Target, a STAS domain-containing protein from Aliivibrio: MPVMDLCEAKADEIQFNGALDRETVPNIWNKLTKWKPNTTQVKVDLAHVNRIDSAGLVLLLHLIEHAKSKNCHIMLTFVPNQLITLIELSNVESLFADHLNNAKVE

Starting binder, a nanobody: QVQLVESGGGLVQAGGSLRLSCVVSGSIKRLNNGGWYRQAPGKQRELVAAIDSDGDTKYVDSVKGRFTISKDNAKKTVYLQMNSLKPEDTADYFCNLQFFGYRFKSVWGQGTQVTVSS

Here is the predicted structure of the unmutated complex.
Amino acid sequence: MPVMDLCEAKADEIQFNGALDRETVPNIWNKLTKWKPNTTQVKVDLAHVNRIDSAGLVLLLHLIEHAKSKNCHIMLTFVPNQLITLIELSNVESLFADHLNNAKVE
Amino acid sequence: QVQLVESGGGLVQAGGSLRLSCVVSGSIKRLNNGGWYRQAPGKQRELVAAIDSDGDTKYVDSVKGRFTISKDNAKKTVYLQMNSLKPEDTADYFCNLQFFGYRFKSVWGQGTQVTVSS
Repeated sequence: MPVMDLCEAKADEIQFNGALDRETVPNIWNKLTKWKPNTTQVKVDLAHVNRIDSAGLVLLLHLIEHAKSKNCHIMLTFVPNQLITLIELSNVESLFADHLNNAKVE
Repeated sequence: QVQLVESGGGLVQAGGSLRLSCVVSGSIKRLNNGGWYRQAPGKQRELVAAIDSDGDTKYVDSVKGRFTISKDNAKKTVYLQMNSLKPEDTADYFCNLQFFGYRFKSVWGQGTQVTVSS
């Protein structure tokens, strides 16, 4: 398997690569607690996430709260269908609603 | 109930172009995240192109510069313009849309076949 940095966190964007699961989340979170945004909004790019479980779901919620404590709003982009399923099954749509891009009415 | 109807597939010679359309029907008010996926015989379905609600796009490396995903929110339609087609692009192409209403949903179309002959 290719070796990739599982989390590429910059002051104005975050990208996750590979798995967000019980095996990867502890190390990713340790890195993210040191992350400092320099903007009031950061996009989180999930396009390269190929597996996510409930630990990954909780990681994203913690990241949202961590950024909020630093006056930064997270927007999740390129959301994997697995995450949609986890949110729906966990009945937590309201916790993510303001963090997903919605289509603008034209 | 939301339904997706793909169209625009067919048989085309290598080097040719096709435009796929994915029309959304049903009682939705917003066109959120969308994507085109493809599945060749004996292979897993793979993402080809994605577009988010802001219009930002991502592509698999093999189609960059040749394919363009776009959307028309007024027509509730997602497009895939496929140029410089190659035989390896032969597959069933599927539209996928994500909706973030009261309940979050991910919906698939039935697919449209693209066959590229050499």

The site combined a helical face of the target (N81, I84, I87, E88, E93), strand residues K43 and D45, and loops carrying F78, V79 and the tail from L100 onward. The binder's CDR3 lay against the helices, CDR2 covered F78 and the charged strand residues, and CDR1 reached the tail. Numbering is sequential along each chain, and every substitution was in the binder. All structures and effects were computed, not measured by experiment. The starting binder was the first baseline.

## Mutant 1

Adding L31I, R103H and F104K was predicted to make binding much weaker. No reliable pose emerged. Binder R103 had formed salt bridges with target E88 and E93, and F104 had lain against target I84, I87, F96 and L100. Losing the arginine and putting a charge in that hydrophobic patch were both plausible causes.

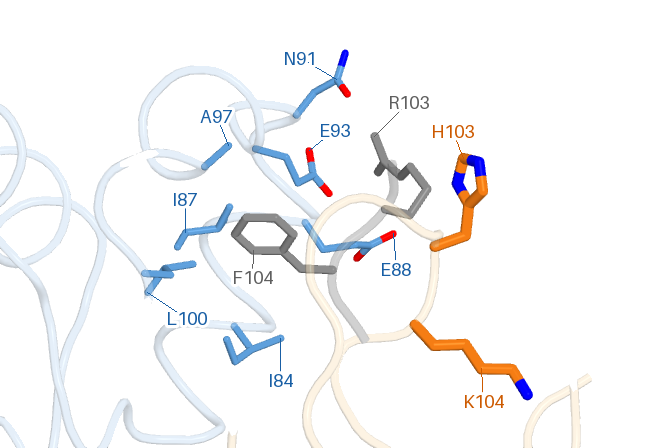
F104K and R103H laid onto the earlier pose, with old side chains gray, new ones orange and target residues, including I87, E88 and E93, blue. These views use one predicted model apiece and draw its polar contacts as dashes; the description keeps to bonds found in a majority of the models.

## Mutant 2

The D54H, D56Q, N96L mutant seemed, in the model, to bind far less strongly than the baseline. It could not be placed confidently. Both binder aspartates had paired with target K43, and binder N96 had hydrogen-bonded to target N81, which a leucine side chain cannot do.

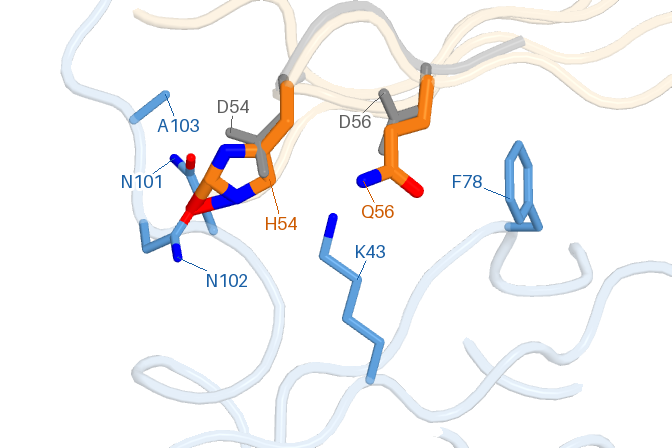
D54H and D56Q near target K43, F78 and N101.

## Mutant 3

Predicted affinity after L31F, S53D and R103W fell sharply. Again the pose was uncertain. Tryptophan could not replace the charge of binder R103, while S53D put an acid where serine had hydrogen-bonded to the backbone of target N101.

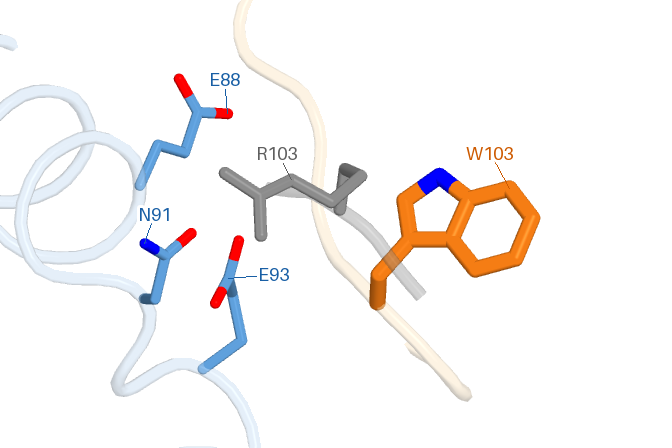
R103W near target E88, N91 and E93.

## Mutant 4

With L31I and S106D, the modelled interaction lost much of its strength. No dependable complex formed. Binder L31 had only grazed target A103, whereas binder S106 had hydrogen-bonded to target N81. A carboxylate may have been unwelcome there, although L31I could not be excluded.

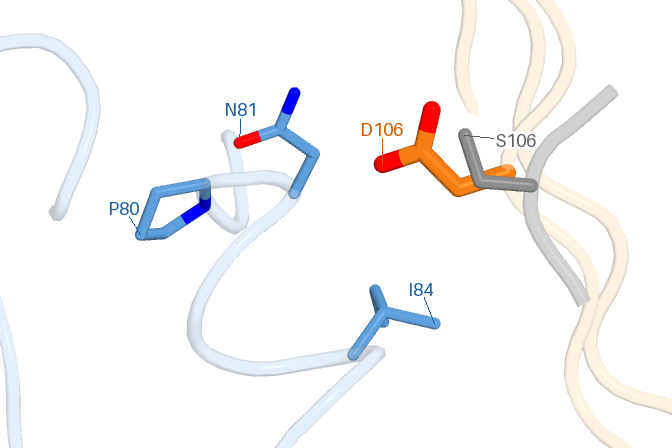
S106D near target P80, N81 and I84.

## Mutant 5

Per the model, Q98N, F100E and R103H probably impaired recognition severely. The binder found no convincing position. These substitutions shortened the side chain reaching target V79 and N81, put an acid against target I84 and L100, and removed the arginine facing the target glutamates.

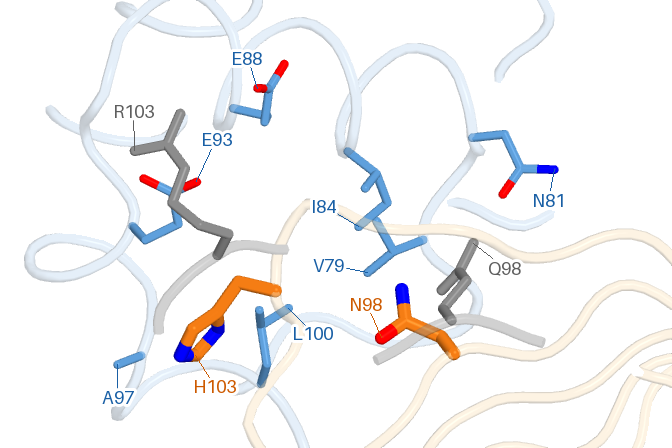
R103H and Q98N laid onto the earlier pose, near target V79, N81, E88 and E93.

## Mutant 6

R103P and S106N were expected to weaken binding. Binder N106 kept the hydrogen bond to target N81, though binder N96 lost its own. Proline made no lasting contact, giving up the arginine's bonds to target E88, N91 and E93, the most visible cost.

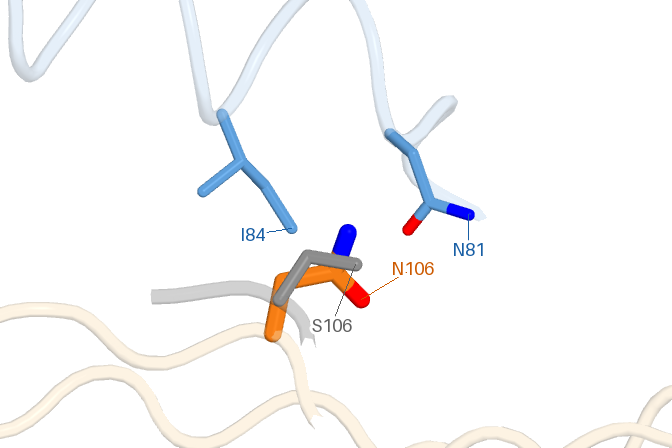
S106N near target N81 and I84.

## Mutant 7

The S53G, Y102N, F104H mutant appeared to bind less strongly in the prediction. Binder G53 barely reached target N101, and position 102 remained peripheral. The smaller, more polar H104 lost target I84 and F96, and binder R103 lost its salt bridge to target E93.

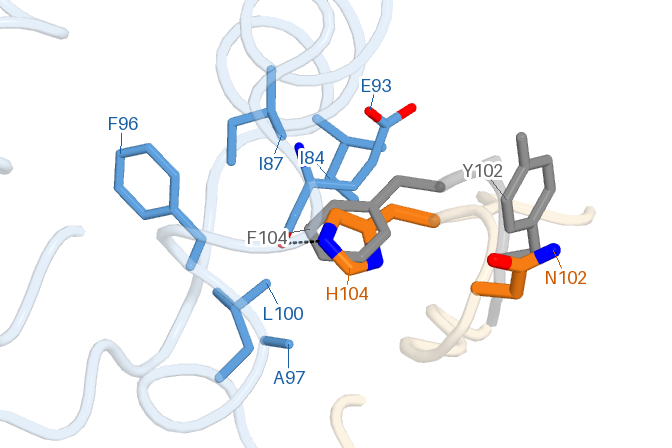
F104H and Y102N near target I84, I87, E93 and F96.

## Mutant 8

Computed affinity after R30Y, L31F and D52T improved. Binder T52 packed on target F78, which aspartate had only brushed, and an uncharged side chain plausibly suited that ring better. Neither Y30 nor F31 held a steady contact, and binder R103 lost its salt bridge to target E88, so the contacts explained the gain only partly. This mutant became the baseline.

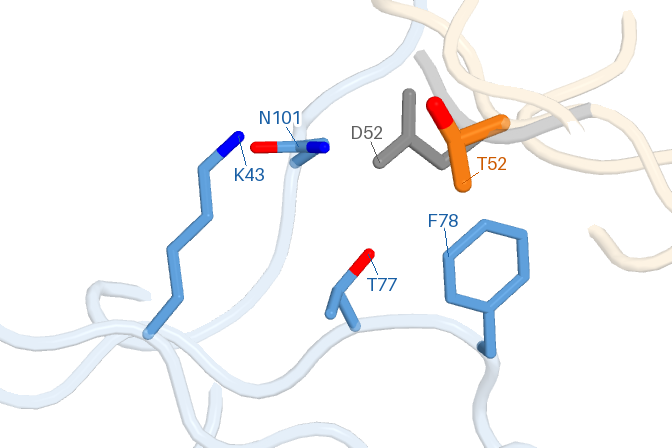
D52T near target K43, T77 and F78.

## Mutant 9

The predicted interaction of the T52L, F100I, F104I mutant lost considerable strength. Binder L52 added contact with target T77, but I100 lost target I84. Binder I104 picked up I84 while losing target I87, F96 and the backbone hydrogen bond to E93. Binder R103 also lost its hydrogen bonds to target E88 and N91, suggesting that CDR3 had loosened.

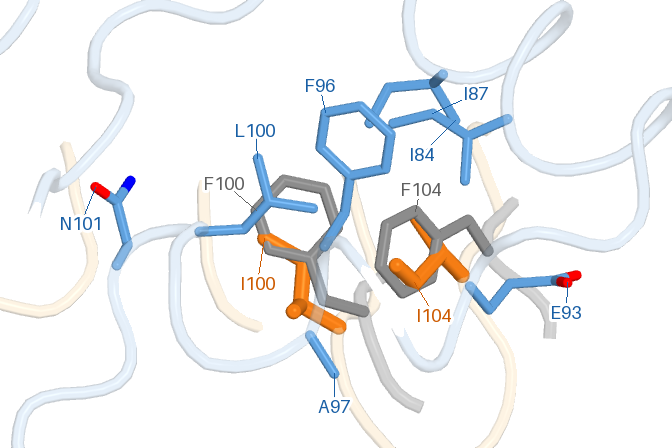
F104I and F100I near target I84, I87 and L100.

## Mutant 10

Per the model, N32I and F104I probably enhanced recognition. Binder I104 packed on target I84, I87, E88 and E93 and kept the backbone hydrogen bond, so the effect of F104I apparently depended on its partners. Binder I32 gave up a hydrogen bond to target N101, yet CDR1 engaged the tail more fully: binder I28 and K29 met target V105, and Y30 packed on target N102. Both substitutions were carried forward.

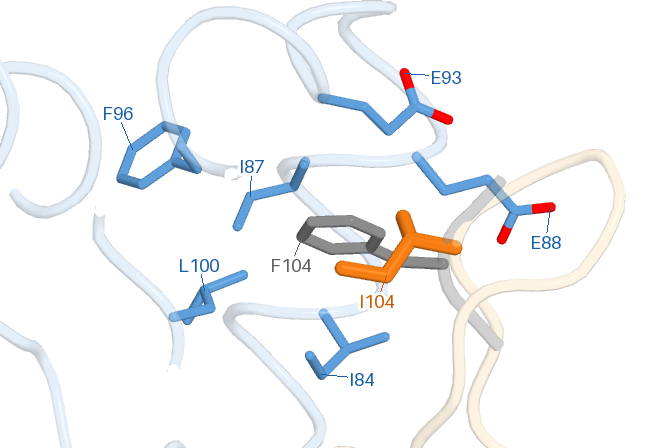
F104I near target I84, I87, E88 and E93.

## Mutant 11

Adding R103K and I104W was predicted to make binding weaker. Lysine preserved the bonds to target E88, N91 and E93. Tryptophan reached target F96, A97 and L100 but lost the backbone hydrogen bond to E93, while binder F100 came off target L100. The larger ring may have crowded the loop.

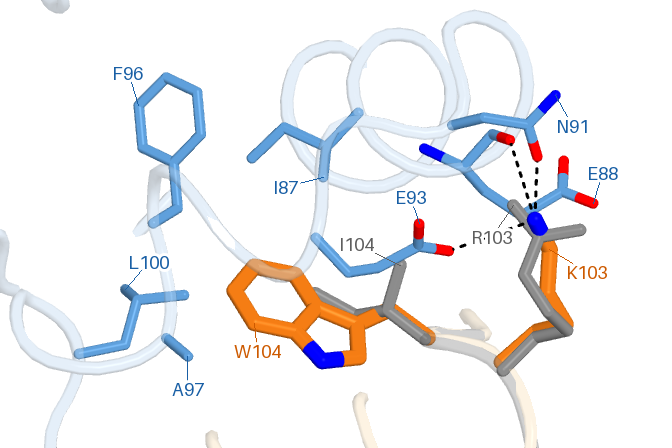
I104W and R103K near target I87, E88, E93 and F96.

## Mutant 12

The I32L, T52A, S106G mutant seemed, computationally, to bind far less strongly. Binder L32 gained packing on target I84 and L100, and A52 still touched target F78. Glycine, however, lost the serine's contacts with target N81 and I84, and binder I104 lost its backbone bond to target E93. Added flexibility in CDR3 was one possible reason.

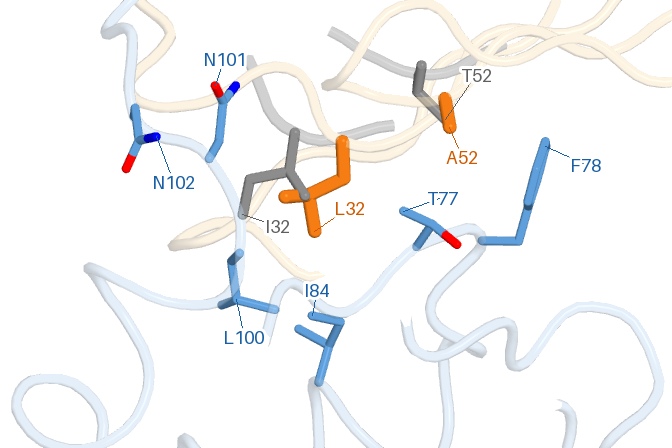
I32L and T52A near target F78, I84 and L100.

## Mutant 13

Predicted affinity after N33Q, D54S and K58R rose. The longer binder Q33 hydrogen-bonded to the backbone of target F78 and V79, which asparagine had hardly reached, and packed on F78. Binder S54 and S53 gained hydrogen bonds to target N101. R58 kept the lysine's salt bridge to target D45 and its packing on A47 and F78. The new hydrogen bonds offered the likeliest explanation, and all three substitutions entered the baseline.

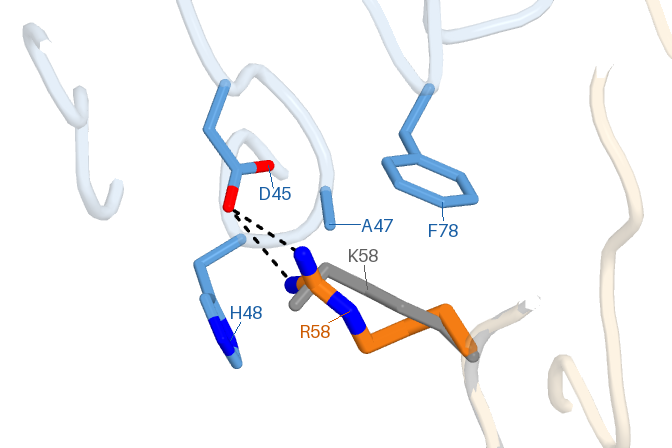
K58R near target D45, A47 and F78.

## Mutant 14

With R58H and S106P, the modelled interaction lost strength. Both kept their packing but dropped a polar bond: binder H58 no longer paired with target D45, and P106 could not hydrogen-bond to target N81. Packing alone was apparently insufficient at one or both positions.

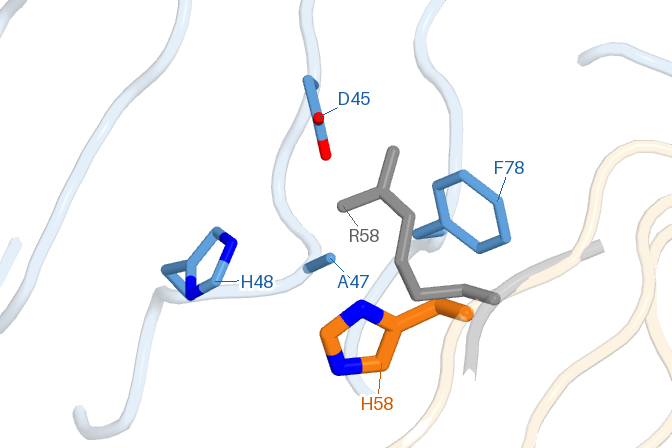
R58H near target D45, A47 and F78.

## Mutant 15

Per the model, K29D, S53A and D56E probably left recognition intact. Binder residue 29 bonded to target V105 through its backbone, which survived the charge reversal, and E56 kept the salt bridge to target K43. Binder A53 packed on the tail without the serine's hydrogen bonds, suggesting that these were dispensable here. The baseline was retained.

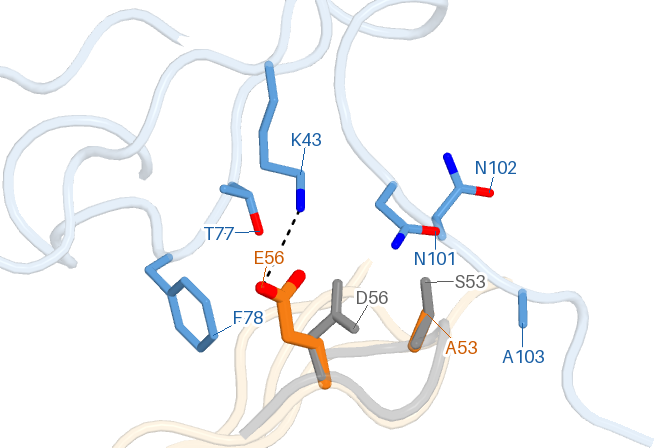
S53A and D56E near target K43, F78, N101 and N102.

## Mutant 16

F31V, I32S and S106N were expected to make binding much weaker. Binder V31 kept the backbone bond to target A103, N106 still bonded to target N81, and residue 32 stayed marginal. Binder S53 lost its hydrogen bonds to the tail, but alanine had been tolerated there, so the contacts did not explain so large a drop.

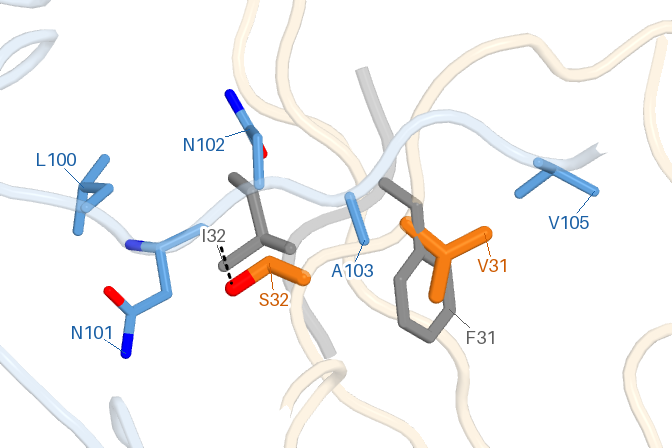
F31V and I32S near target N101, N102, A103 and V105.

## Mutant 17

The I32Y, T52I, S54N mutant appeared to bind far less strongly in the model. Binder Y32 gained hydrogen bonds to the backbone of target L76 and F78, and I52 added target T77. However, binder N54 and S53 both lost their bonds to target N101. The larger side chains may have disturbed the fit between CDR2 and the tail.

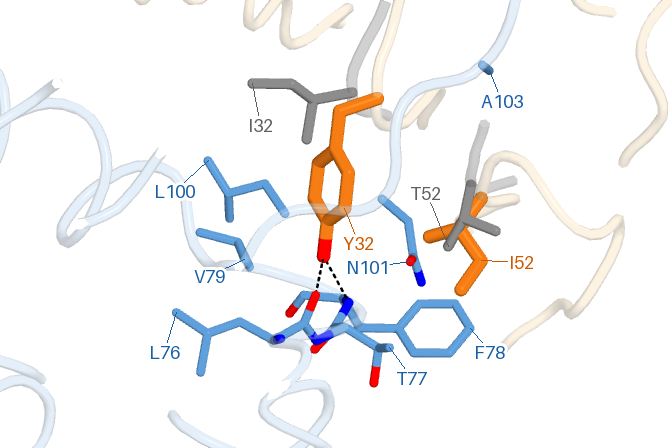
I32Y and T52I near target L76, T77, F78 and N101.

## Mutant 18

Computed affinity after F31W, D56N and Q98N was greatly reduced. Binder W31 lost the backbone bond to target A103, and neutral N56 lost the salt bridge to target K43. The shorter N98 still reached target V79 but no longer bonded to N81, nor did binder N96 or S106. Each CDR had lost a polar anchor.

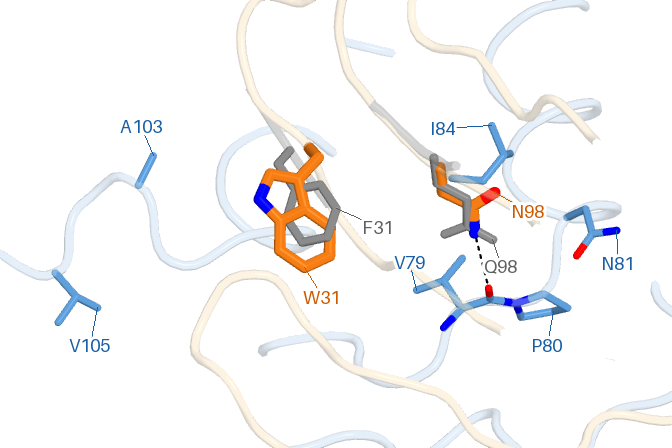
Q98N and F31W near target V79, N81 and A103.

## Mutant 19

The predicted interaction of the S53T, S54N, R103Y mutant lost much of its strength. Binder T53 shifted its hydrogen bonding to the backbone of target A103, and N54 only skimmed target N101. Binder Y103 surrendered the arginine's bonds to target E88, N91 and E93, plausibly the heaviest loss.

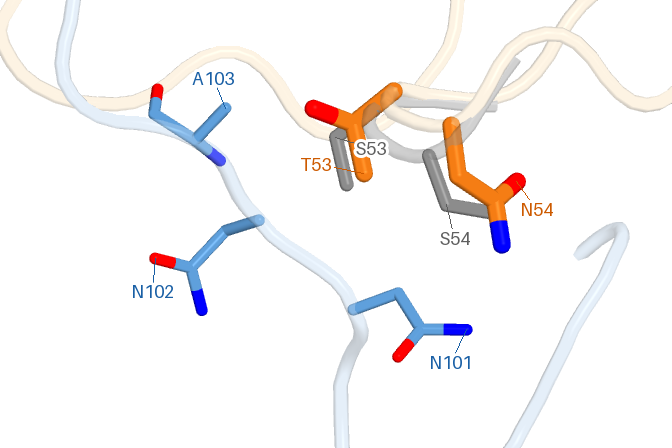
S53T and S54N near target N101, N102 and A103.

## What the predictions favored

The best design was mutant 13, carrying R30Y, L31F, N32I, N33Q, D52T, D54S, K58R and F104I. It had a confident modelled interface and was predicted to bind far better than the starting binder.

Final binder: QVQLVESGGGLVQAGGSLRLSCVVSGSIKYFIQGGWYRQAPGKQRELVAAITSSGDTRYVDSVKGRFTISKDNAKKTVYLQMNSLKPEDTADYFCNLQFFGYRIKSVWGQGTQVTVSS

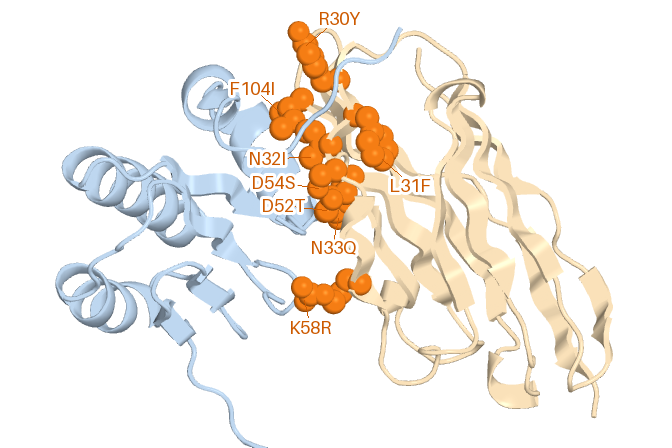
The final complex, with the target pale blue, the binder pale orange and side chains differing from the start as orange spheres.

No substitution was tested alone, so these preferences were inferred from combinations. On the target's helices, the predictions favored arginine at binder 103, facing E88, N91 and E93; every mutant replacing it fared worse. They favored moderately sized hydrophobic side chains at binder 100 and 104, where F100 and I104 together covered target I84, I87 and L100. Target N81 was best served by hydrogen bonds from binder N96, Q98 and S106.

Around target F78, the favored binder residues were a compact T52 for packing and Q33 to reach the backbone. An acid at binder 56 complemented target K43, and arginine or lysine at binder 58 complemented target D45. The target's tail favored small side chains at binder 53 and 54, packing from I28 and Y30, and backbone pairing through binder 29 and 31.

The changes to avoid, by these predictions, were removing those complementary charges, putting charge or polarity at binder 100 or 104, replacing S106, shortening Q98, and enlarging T52, S54 or I104.